User: One face of ribosomal protein S27a is an awkward mix: greasy side chains sit beside basic ones, and nearby loops expose backbone that can hydrogen-bond. How does a small helical binder meet all of that at once? These are the sequences I'm starting from.

Target, ribosomal protein S27a: MTSLYKTFFETEPLDRPVPRPRLGGDPLHLWCKTTTGKTISLKVGLLYTVDNVKSVLQDKEGIPHDQQRLIYAGKQMEDGRTLSSYKVPNNATIHLALRLAGC
Starting binder, the first parent sequence: SWKLKEALRLQREIVKLFLRAVENGDSSLKREIYRKQDEQFEVFMQLSEEEQEEVFEFMSILTRIVKGGGDVEGMRRLIRALERAINQ

Modelled complex:
């Protein structure tokens, strides 16, 4: 029983660092509502990619990148696309659904 | 909508699989749990934002139960809550 839960929740994070861009475009504040029951405040930028945001969440909250499903305005946000491509406004709420998966 | 009820039915199935895994110590259910979560997420992404919020709250309850050690009675209460939501 205990090892089953550890398998579901203790997957290894991705071994690749994702650079965090400095403020090189318009600053953006986000609220990230998660399935863990937390709402997390994020300071990012419109030029951040979705995988940059996932790296911020991994660094801040310890949530492995491969468990993160980011959703804005009912649409899953894809790695490699910028927040500006989704037209995310300042103070927007995004949702983080955790995939309960060991891989 | 019928898609909301389908997402809720899939969530109920996921909770039942976790319950069986915990009660029986049955790690063989891991693959079926992953498959059901993927199936549910496909339906979830077809929901309106309001419907997504309702399903997201049920997903959050399960996540907290599982991270908190897999409270069997909590899972049973969650199944009953899902059954009420499906039938309204």
């Amino acid at each position: 029983m205990t090892s089953l839960y550890k398998t579901f929740f203790e997957t290894e994070p991705l071994d690749r660092p994702v650079p965090r861009p400095r403020l090189g475009g318009d600053p953006l504040h986000l609220w990230c509502k998660t399935t863990t029951g937390k709402t997390i405040s994020l300071k990012v930028g419109l030029l951040y990619t979705v995988d940059n945001v996932k790296s911020v969440l991994q660094d801040k909250e310890g949530i492995p990148h491969d468990q993160q499903r980011l959703i804005y305005a009912g649409k899953q946000m894809e790695d490699g696309r910028t927040l500006s491509s989704y037209k995310v406004p300042n103070n927007a709420t995004i949702h983080l659904a955790l995939r309960l998966a060991g891989c | 909508s019928w898609k909301l009820k389908e997402a809720l039915r899939l969530q109920r199935e996921i909770v039942k699989l976790f319950l069986r895994a915990v009660e029986n110590g049955d790690s063989s259910l891991k693959r079926e749990i992953y498959r059901k979560q993927d199936e549910q997420f496909e339906v979830f992404m077809q929901l309106s934002e309001e419907e997504q919020e309702e399903v997201f709250e049920f997903m959050s309850i399960l996540t907290r139960i599982v991270k908190g050690g897999g409270d069997v009675e909590g899972m049973r209460r969650l199944i009953r809550a899902l059954e009420r939501a499906i039938n309204q």

Expert: It divides the work. On the binder's helix 2, F41 and F44 cover target I71, while D38 pairs with target R69 and R99. On helix 3, E53 and E57 pair with target K33, and F56 lies across target strand residues. Structures and binding effects here are all computed, and no experiment has tested them.

User: Step 1 is F41M, in the middle of helix 2. F41 packs against target R69, I71 and Q76. Does a flexible side chain serve as well as a ring?

Expert: F41M is expected to be a weaker binder, so the parent sequence keeps F41. The model doesn't settle on a reliable placement for M41, so its contacts can't be read. A likely reason is that methionine lacks the flat aromatic face that phenylalanine offers these residues.

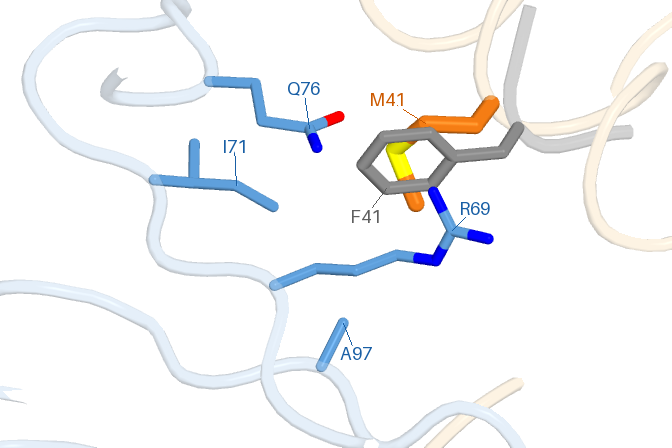
Close-up of F41M, with the old side chain in gray, the new one in orange and target residues R69, I71, Q76 and A97 in blue. Each close-up shows one of several predicted models, with close polar atoms joined by dashes; the description keeps to bonds found in a majority of the models.

User: Step 2 is Q37F, also on helix 2. The Q37 side chain hydrogen-bonds to the backbone of target L100 and packs against that residue. What does an aromatic ring do there?

Expert: Predicted affinity is much lower, and Q37 stays. F37 has no dependable modeled pose. Phenylalanine's side chain can't hydrogen-bond to the L100 backbone, which probably matters here.

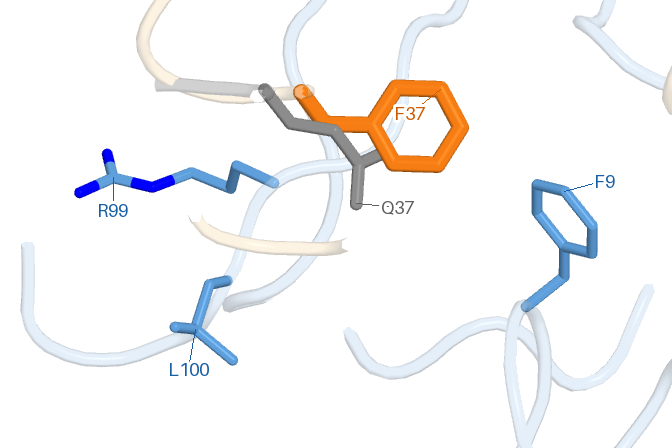
Close-up of Q37F near target residues F9, R99 and L100.

User: Step 3 is D38E, one turn from Y34 on helix 2. D38 forms salt bridges with target R69 and R99. Does an acid one carbon longer change anything?

Expert: Hardly: predicted affinity is about the same, and the parent sequence keeps D38. E38 makes both salt bridges too, so the negative charge seems to matter more than the exact length.

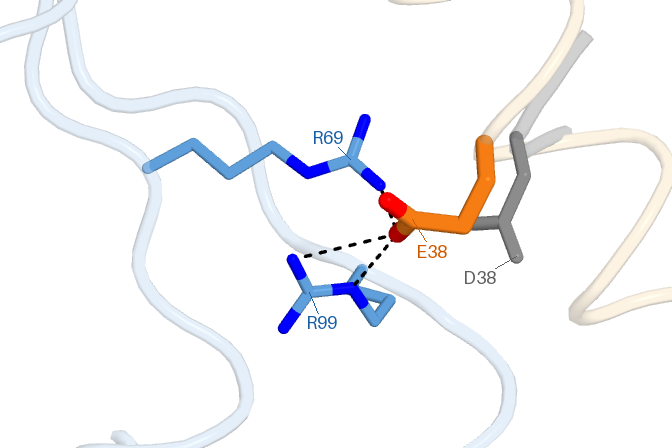
Close-up of D38E with target residues R69 and R99.

User: Step 4 is M45L, further along helix 2, where M45 packs against target I71, K75 and Q76. How does a branched side chain compare?

Expert: M45L is expected to be a stronger binder, so L45 joins the parent sequence. L45 touches K75 and Q76 but no longer I71. Elsewhere, F18 now reaches target A101, and the backbone of Q37 hydrogen-bonds to target R69. Those gains may contribute, though the local contacts alone don't explain the improvement.

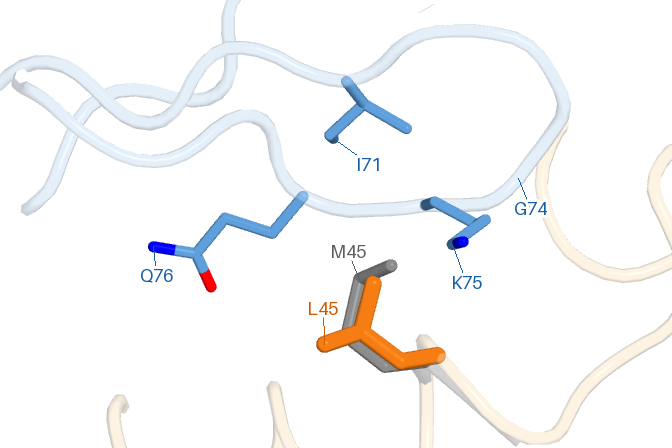
Close-up of M45L beside target residues I71, G74, K75 and Q76.

User: With L45 in place, step 5 returns to helix 2 with Q37L. The Q37 side chain still bonds to the L100 backbone and packs on L100, and its own backbone bonds to R69. What about a smaller greasy residue than phenylalanine?

Expert: Again, a much weaker binder is expected, and Q37 stays. L37 has no trustworthy pose. Like phenylalanine, leucine has no polar group to meet the L100 backbone, a plausible cause of the loss.

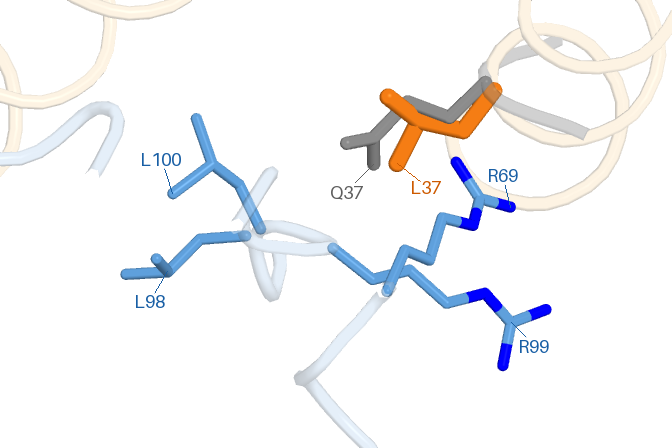
Close-up of Q37L, laid onto the parent's pose, with target residues R69, L98, R99 and L100.

User: Step 6 is F18W/R64F. F18, on helix 1, packs against target L100, A101 and G102; R64, on helix 3, only grazes T35 and T36. Do two larger aromatics help?

Expert: No. The pair has far lower predicted affinity, and neither swap is kept. Neither new side chain is placed with confidence. Tryptophan's bulk may not fit where F18 sits, but the two effects can't be separated.

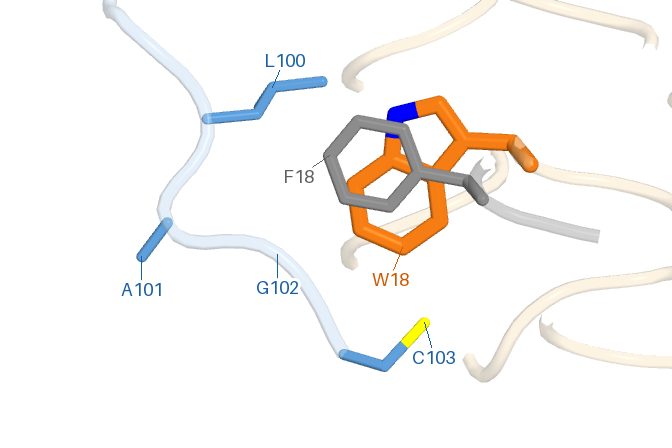
Close-up of F18W with target residues L100, A101, G102 and C103.

User: Step 7 is E49D/M59I, both on helix 3. E49 packs against target A73, and M59 lightly contacts T35 and A97. One side chain gets shorter, the other branched. What happens?

Expert: Together they are expected to bind much more weakly, so E49 and M59 remain. Neither replacement has a reliable pose. Aspartate's shorter reach might cost contact with A73, yet M59I could equally be responsible.

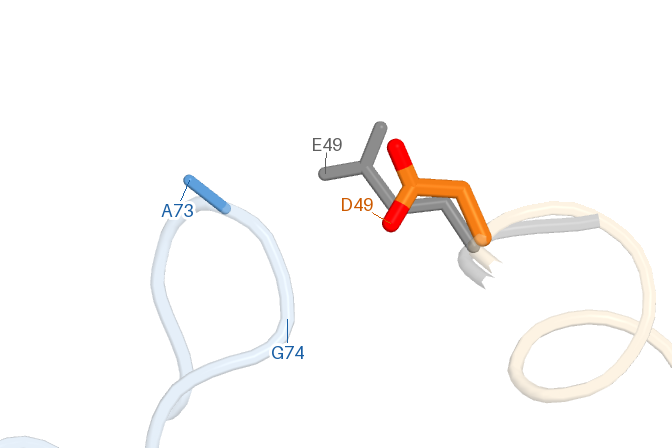
Close-up of E49D, laid onto the parent's pose, with target residues A73 and G74.

User: Step 8 is F18Y on helix 1, which adds only a hydroxyl to the ring. F18 packs against L100, A101 and G102. Is that hydroxyl useful?

Expert: The prediction is a much weaker binder, and F18 stays. Y18 does gain a side-chain hydrogen bond to the L100 backbone and still packs on L100, but contact with A101 and G102 goes, as does the Q37 backbone bond to R69. The new polar contact apparently doesn't repay those losses.

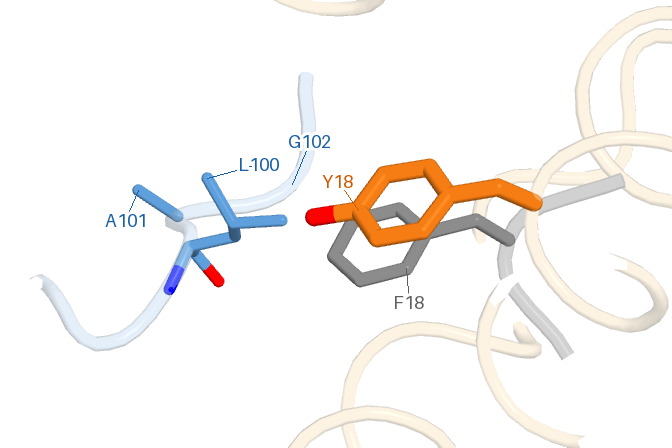
Close-up of F18Y with target residues L100, A101 and G102.

User: Step 9 is D26S/Q37M. D26 is in a loop with no steady target contact; Q37 has its bonds to L100 and R69. Can a long, flexible, mostly apolar side chain stand in for glutamine?

Expert: This pair also has far lower predicted affinity, and both original residues stay. The model places neither new side chain confidently. Methionine lacks glutamine's amide, which fits the other results at 37, though D26S may contribute.

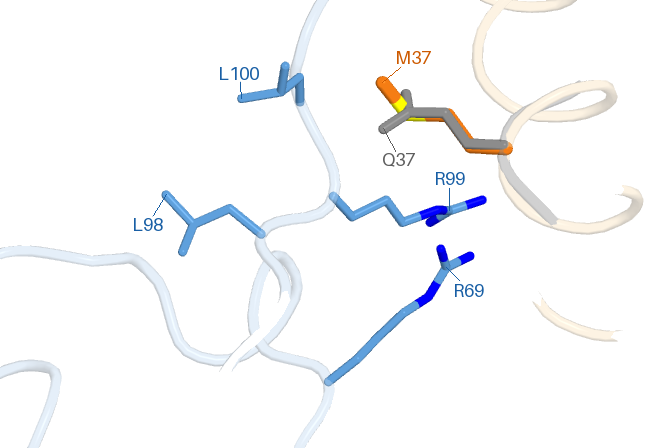
Close-up of Q37M, laid onto the parent's pose, with target residues R69, L98, R99 and L100.

User: Step 10 is L62F on helix 3, where L62 packs against target L100. Is there room for a ring?

Expert: Seemingly not: L62F is expected to be a much weaker binder, and L62 is retained. F62 has no dependable pose. The ring's extra size is the likeliest problem.

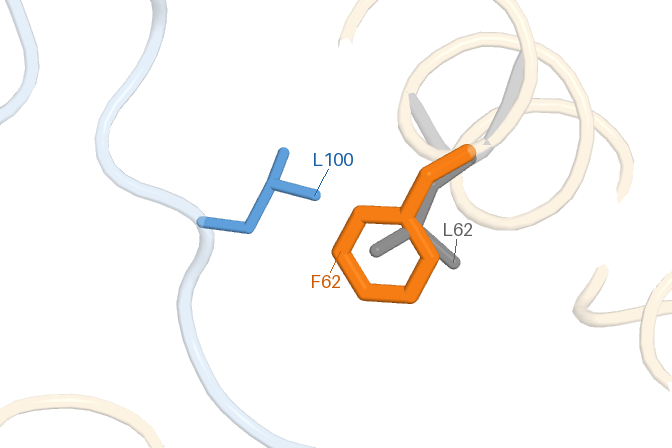
Close-up of L62F, laid onto the parent's pose, with target residue L100.

User: Step 11 is Q37N. This keeps the amide but shortens the side chain that bonds to and packs on L100. Is the amide enough?

Expert: Not by itself. Predicted affinity falls sharply, and Q37 stays. N37 still hydrogen-bonds to the L100 backbone and packs there, and its side chain bonds to R69. But the whole pose shifts: F18 trades A101 and G102 for target F8, and Y34 loses R99. The shorter side chain may draw the binder into a poorer position.

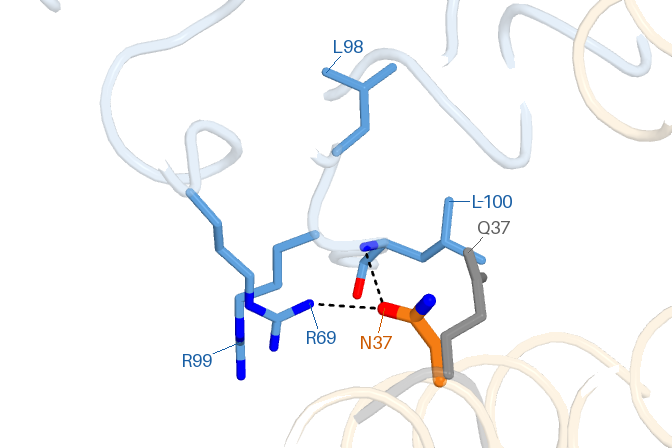
Close-up of Q37N, with the old binder laid onto the new pose, and target residues R69, L98, R99 and L100.

User: Step 12 is R64E on helix 3, reversing the charge of a residue that only grazes T35 and T36. Does so light a contact matter?

Expert: The prediction says it does: R64E is a much weaker binder in the model, and R64 stays. E64 isn't placed reliably, and the contacts don't explain so large a drop.

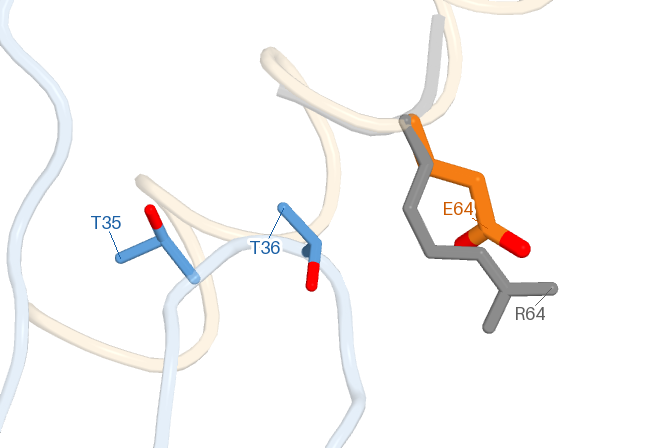
Close-up of R64E, laid onto the parent's pose, with target residues T35 and T36.

User: Step 13 is K30R/R64Q. K30, on helix 2, grazes A101 and G102; R64 grazes T35 and T36. One swap keeps its charge and the other removes it. How do they do?

Expert: Predicted affinity is higher, so R30 and Q64 both enter the parent sequence. Q64 now packs against T36, R30 still only skims G102, and F18 also reaches target C103. A neutral polar side chain plausibly suits the threonines, but the step can't divide credit between the swaps.

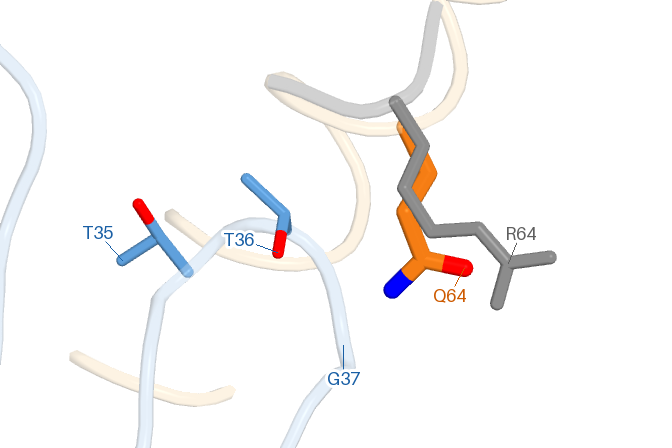
Close-up of R64Q with target residues T35, T36 and G37.

User: Step 14 is T63R, next to the new Q64. T63 packs against target T35, T36 and L100. What does a long, charged side chain do?

Expert: It is expected to make the binder much weaker, so T63 stays. R63 has no confident placement. Arginine is probably too large, and too charged, for the place a small threonine fills.

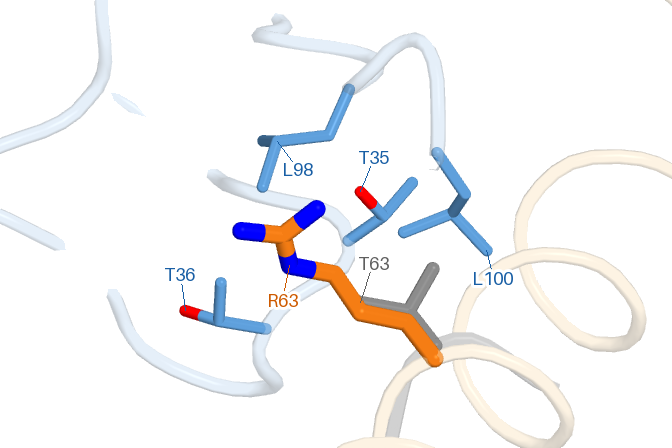
Close-up of T63R, laid onto the parent's pose, with target residues T35, T36, L98 and L100.

User: Step 15 is V22I/F56M. V22, on helix 1, touches target C103. F56, on helix 3, spans K33, T34, T35, H95, L96 and A97. Can methionine cover that stretch?

Expert: The pair is predicted to bind far more weakly, and V22 and F56 are kept. Neither new residue has a reliable pose. Losing F56's broad aromatic surface could well hurt, but V22I was changed too.

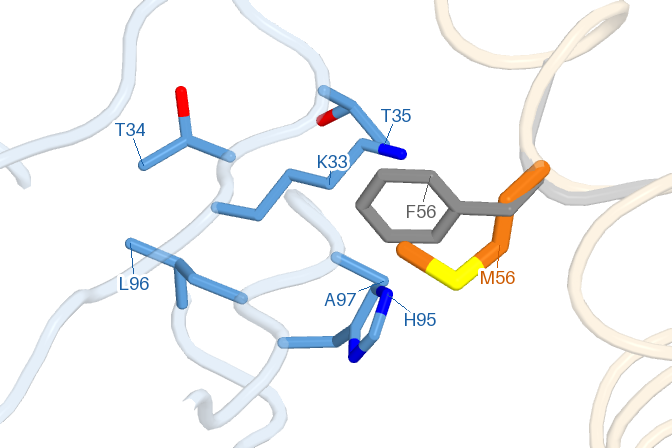
Close-up of F56M, laid onto the parent's pose, with target residues K33, T34, T35, H95, L96 and A97.

User: Step 16 is Y34L on helix 2. Y34 packs against target R99 and A101. What if the ring and its hydroxyl give way to a compact greasy side chain?

Expert: Y34L is expected to be a stronger binder, and L34 is carried forward. L34 touches the same two residues, while S60 gains a side-chain hydrogen bond to the T35 backbone. Perhaps a smaller, fully apolar side chain sits more easily here.

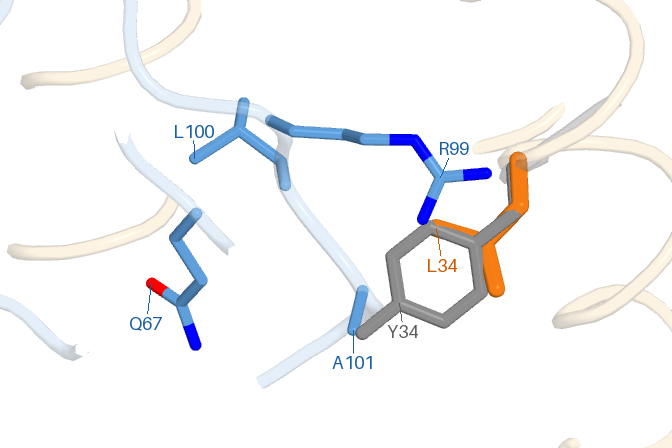
Close-up of Y34L with target residues Q67, R99, L100 and A101.

User: Step 17 is L34T/L62Q. L34 packs against R99 and A101, and L62, on helix 3, against L100. Both become polar. Is that tolerated?

Expert: Far lower affinity is predicted, so both leucines stay. T34 packs on L100 instead, Q62 merely brushes target F9, and the pose shifts, costing Q37 its packing on L100. Less greasy surface is a reasonable explanation, shared between the two swaps.

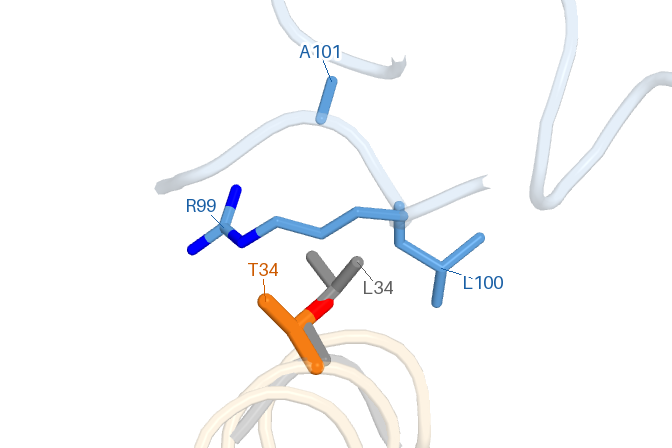
Close-up of L34T, with the old binder laid onto the new pose, and target residues R99, L100 and A101.

User: Step 18 is L34E/F41L, both on helix 2. L34 touches R99 and A101; F41 touches R69, I71 and Q76. Could an acid at 34 exploit the basic R99?

Expert: Not in this pairing, which is expected to be a much weaker binder; L34 and F41 stay. E34 packs on R99, but the model shows no salt bridge. L41 keeps only R69, and the S60 bond to T35 disappears. Lost apolar contact probably contributes, though neither swap can be blamed alone.

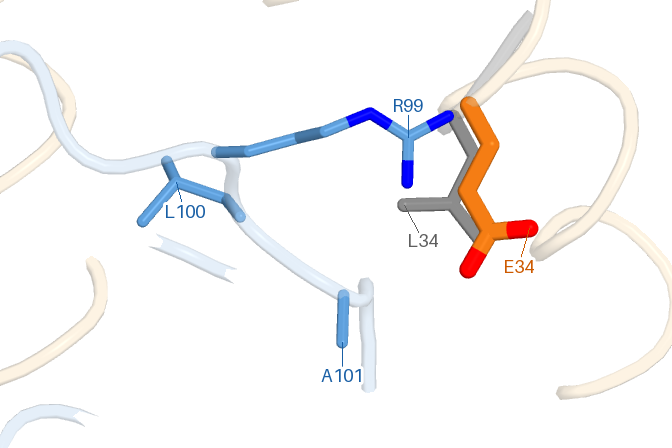
Close-up of L34E with target residues R99, L100 and A101.

User: Which sequence stands as the overall best?

Expert: The parent sequence after Y34L, which carries K30R, Y34L, M45L and R64Q. Its predicted affinity is far higher than the starting design's.

Final binder: SWKLKEALRLQREIVKLFLRAVENGDSSLRREILRKQDEQFEVFLQLSEEEQEEVFEFMSILTQIVKGGGDVEGMRRLIRALERAINQ

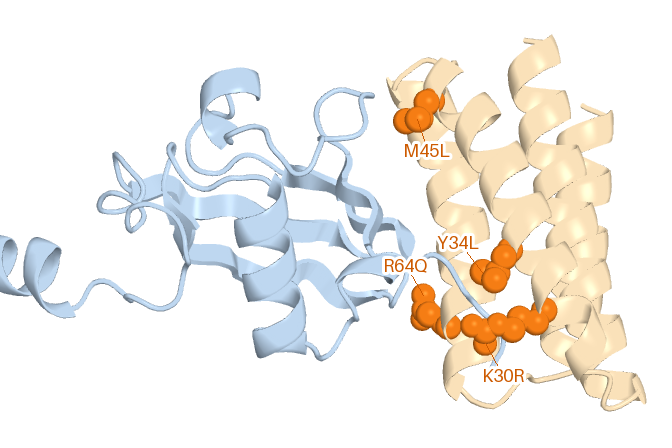
The whole final complex, with the target in pale blue, the binder in pale orange and the side chains that differ from the start as orange spheres.

User: So what does this target want from a binder?

Expert: The predictions favor glutamine at 37 most clearly: F, L and N each fail alone, and M fails alongside D26S. It takes both the amide and the length to serve the L100 backbone. At 38, an acid of either length answers R69 and R99.

Around these, they favor fitted greasy side chains. Phenylalanine is best at 18, where even a hydroxyl hurts, and at 41, where methionine is worse. Leucine does well at 45 and 34, and at 62 a ring is too much. Phenylalanine at 56 also looks valuable, though its only test was paired with V22I.

Along the threonine edge, keep 63 small and avoid glutamate at 64; glutamine there looks suitable, but it arrived with K30R. E53 and E57, facing K33, and Q52, bonded to the G74 backbone, look useful in the model but were never varied. Above all, avoid giving up the L100 backbone bond for grease, or forcing bulk or charge into snug apolar contacts.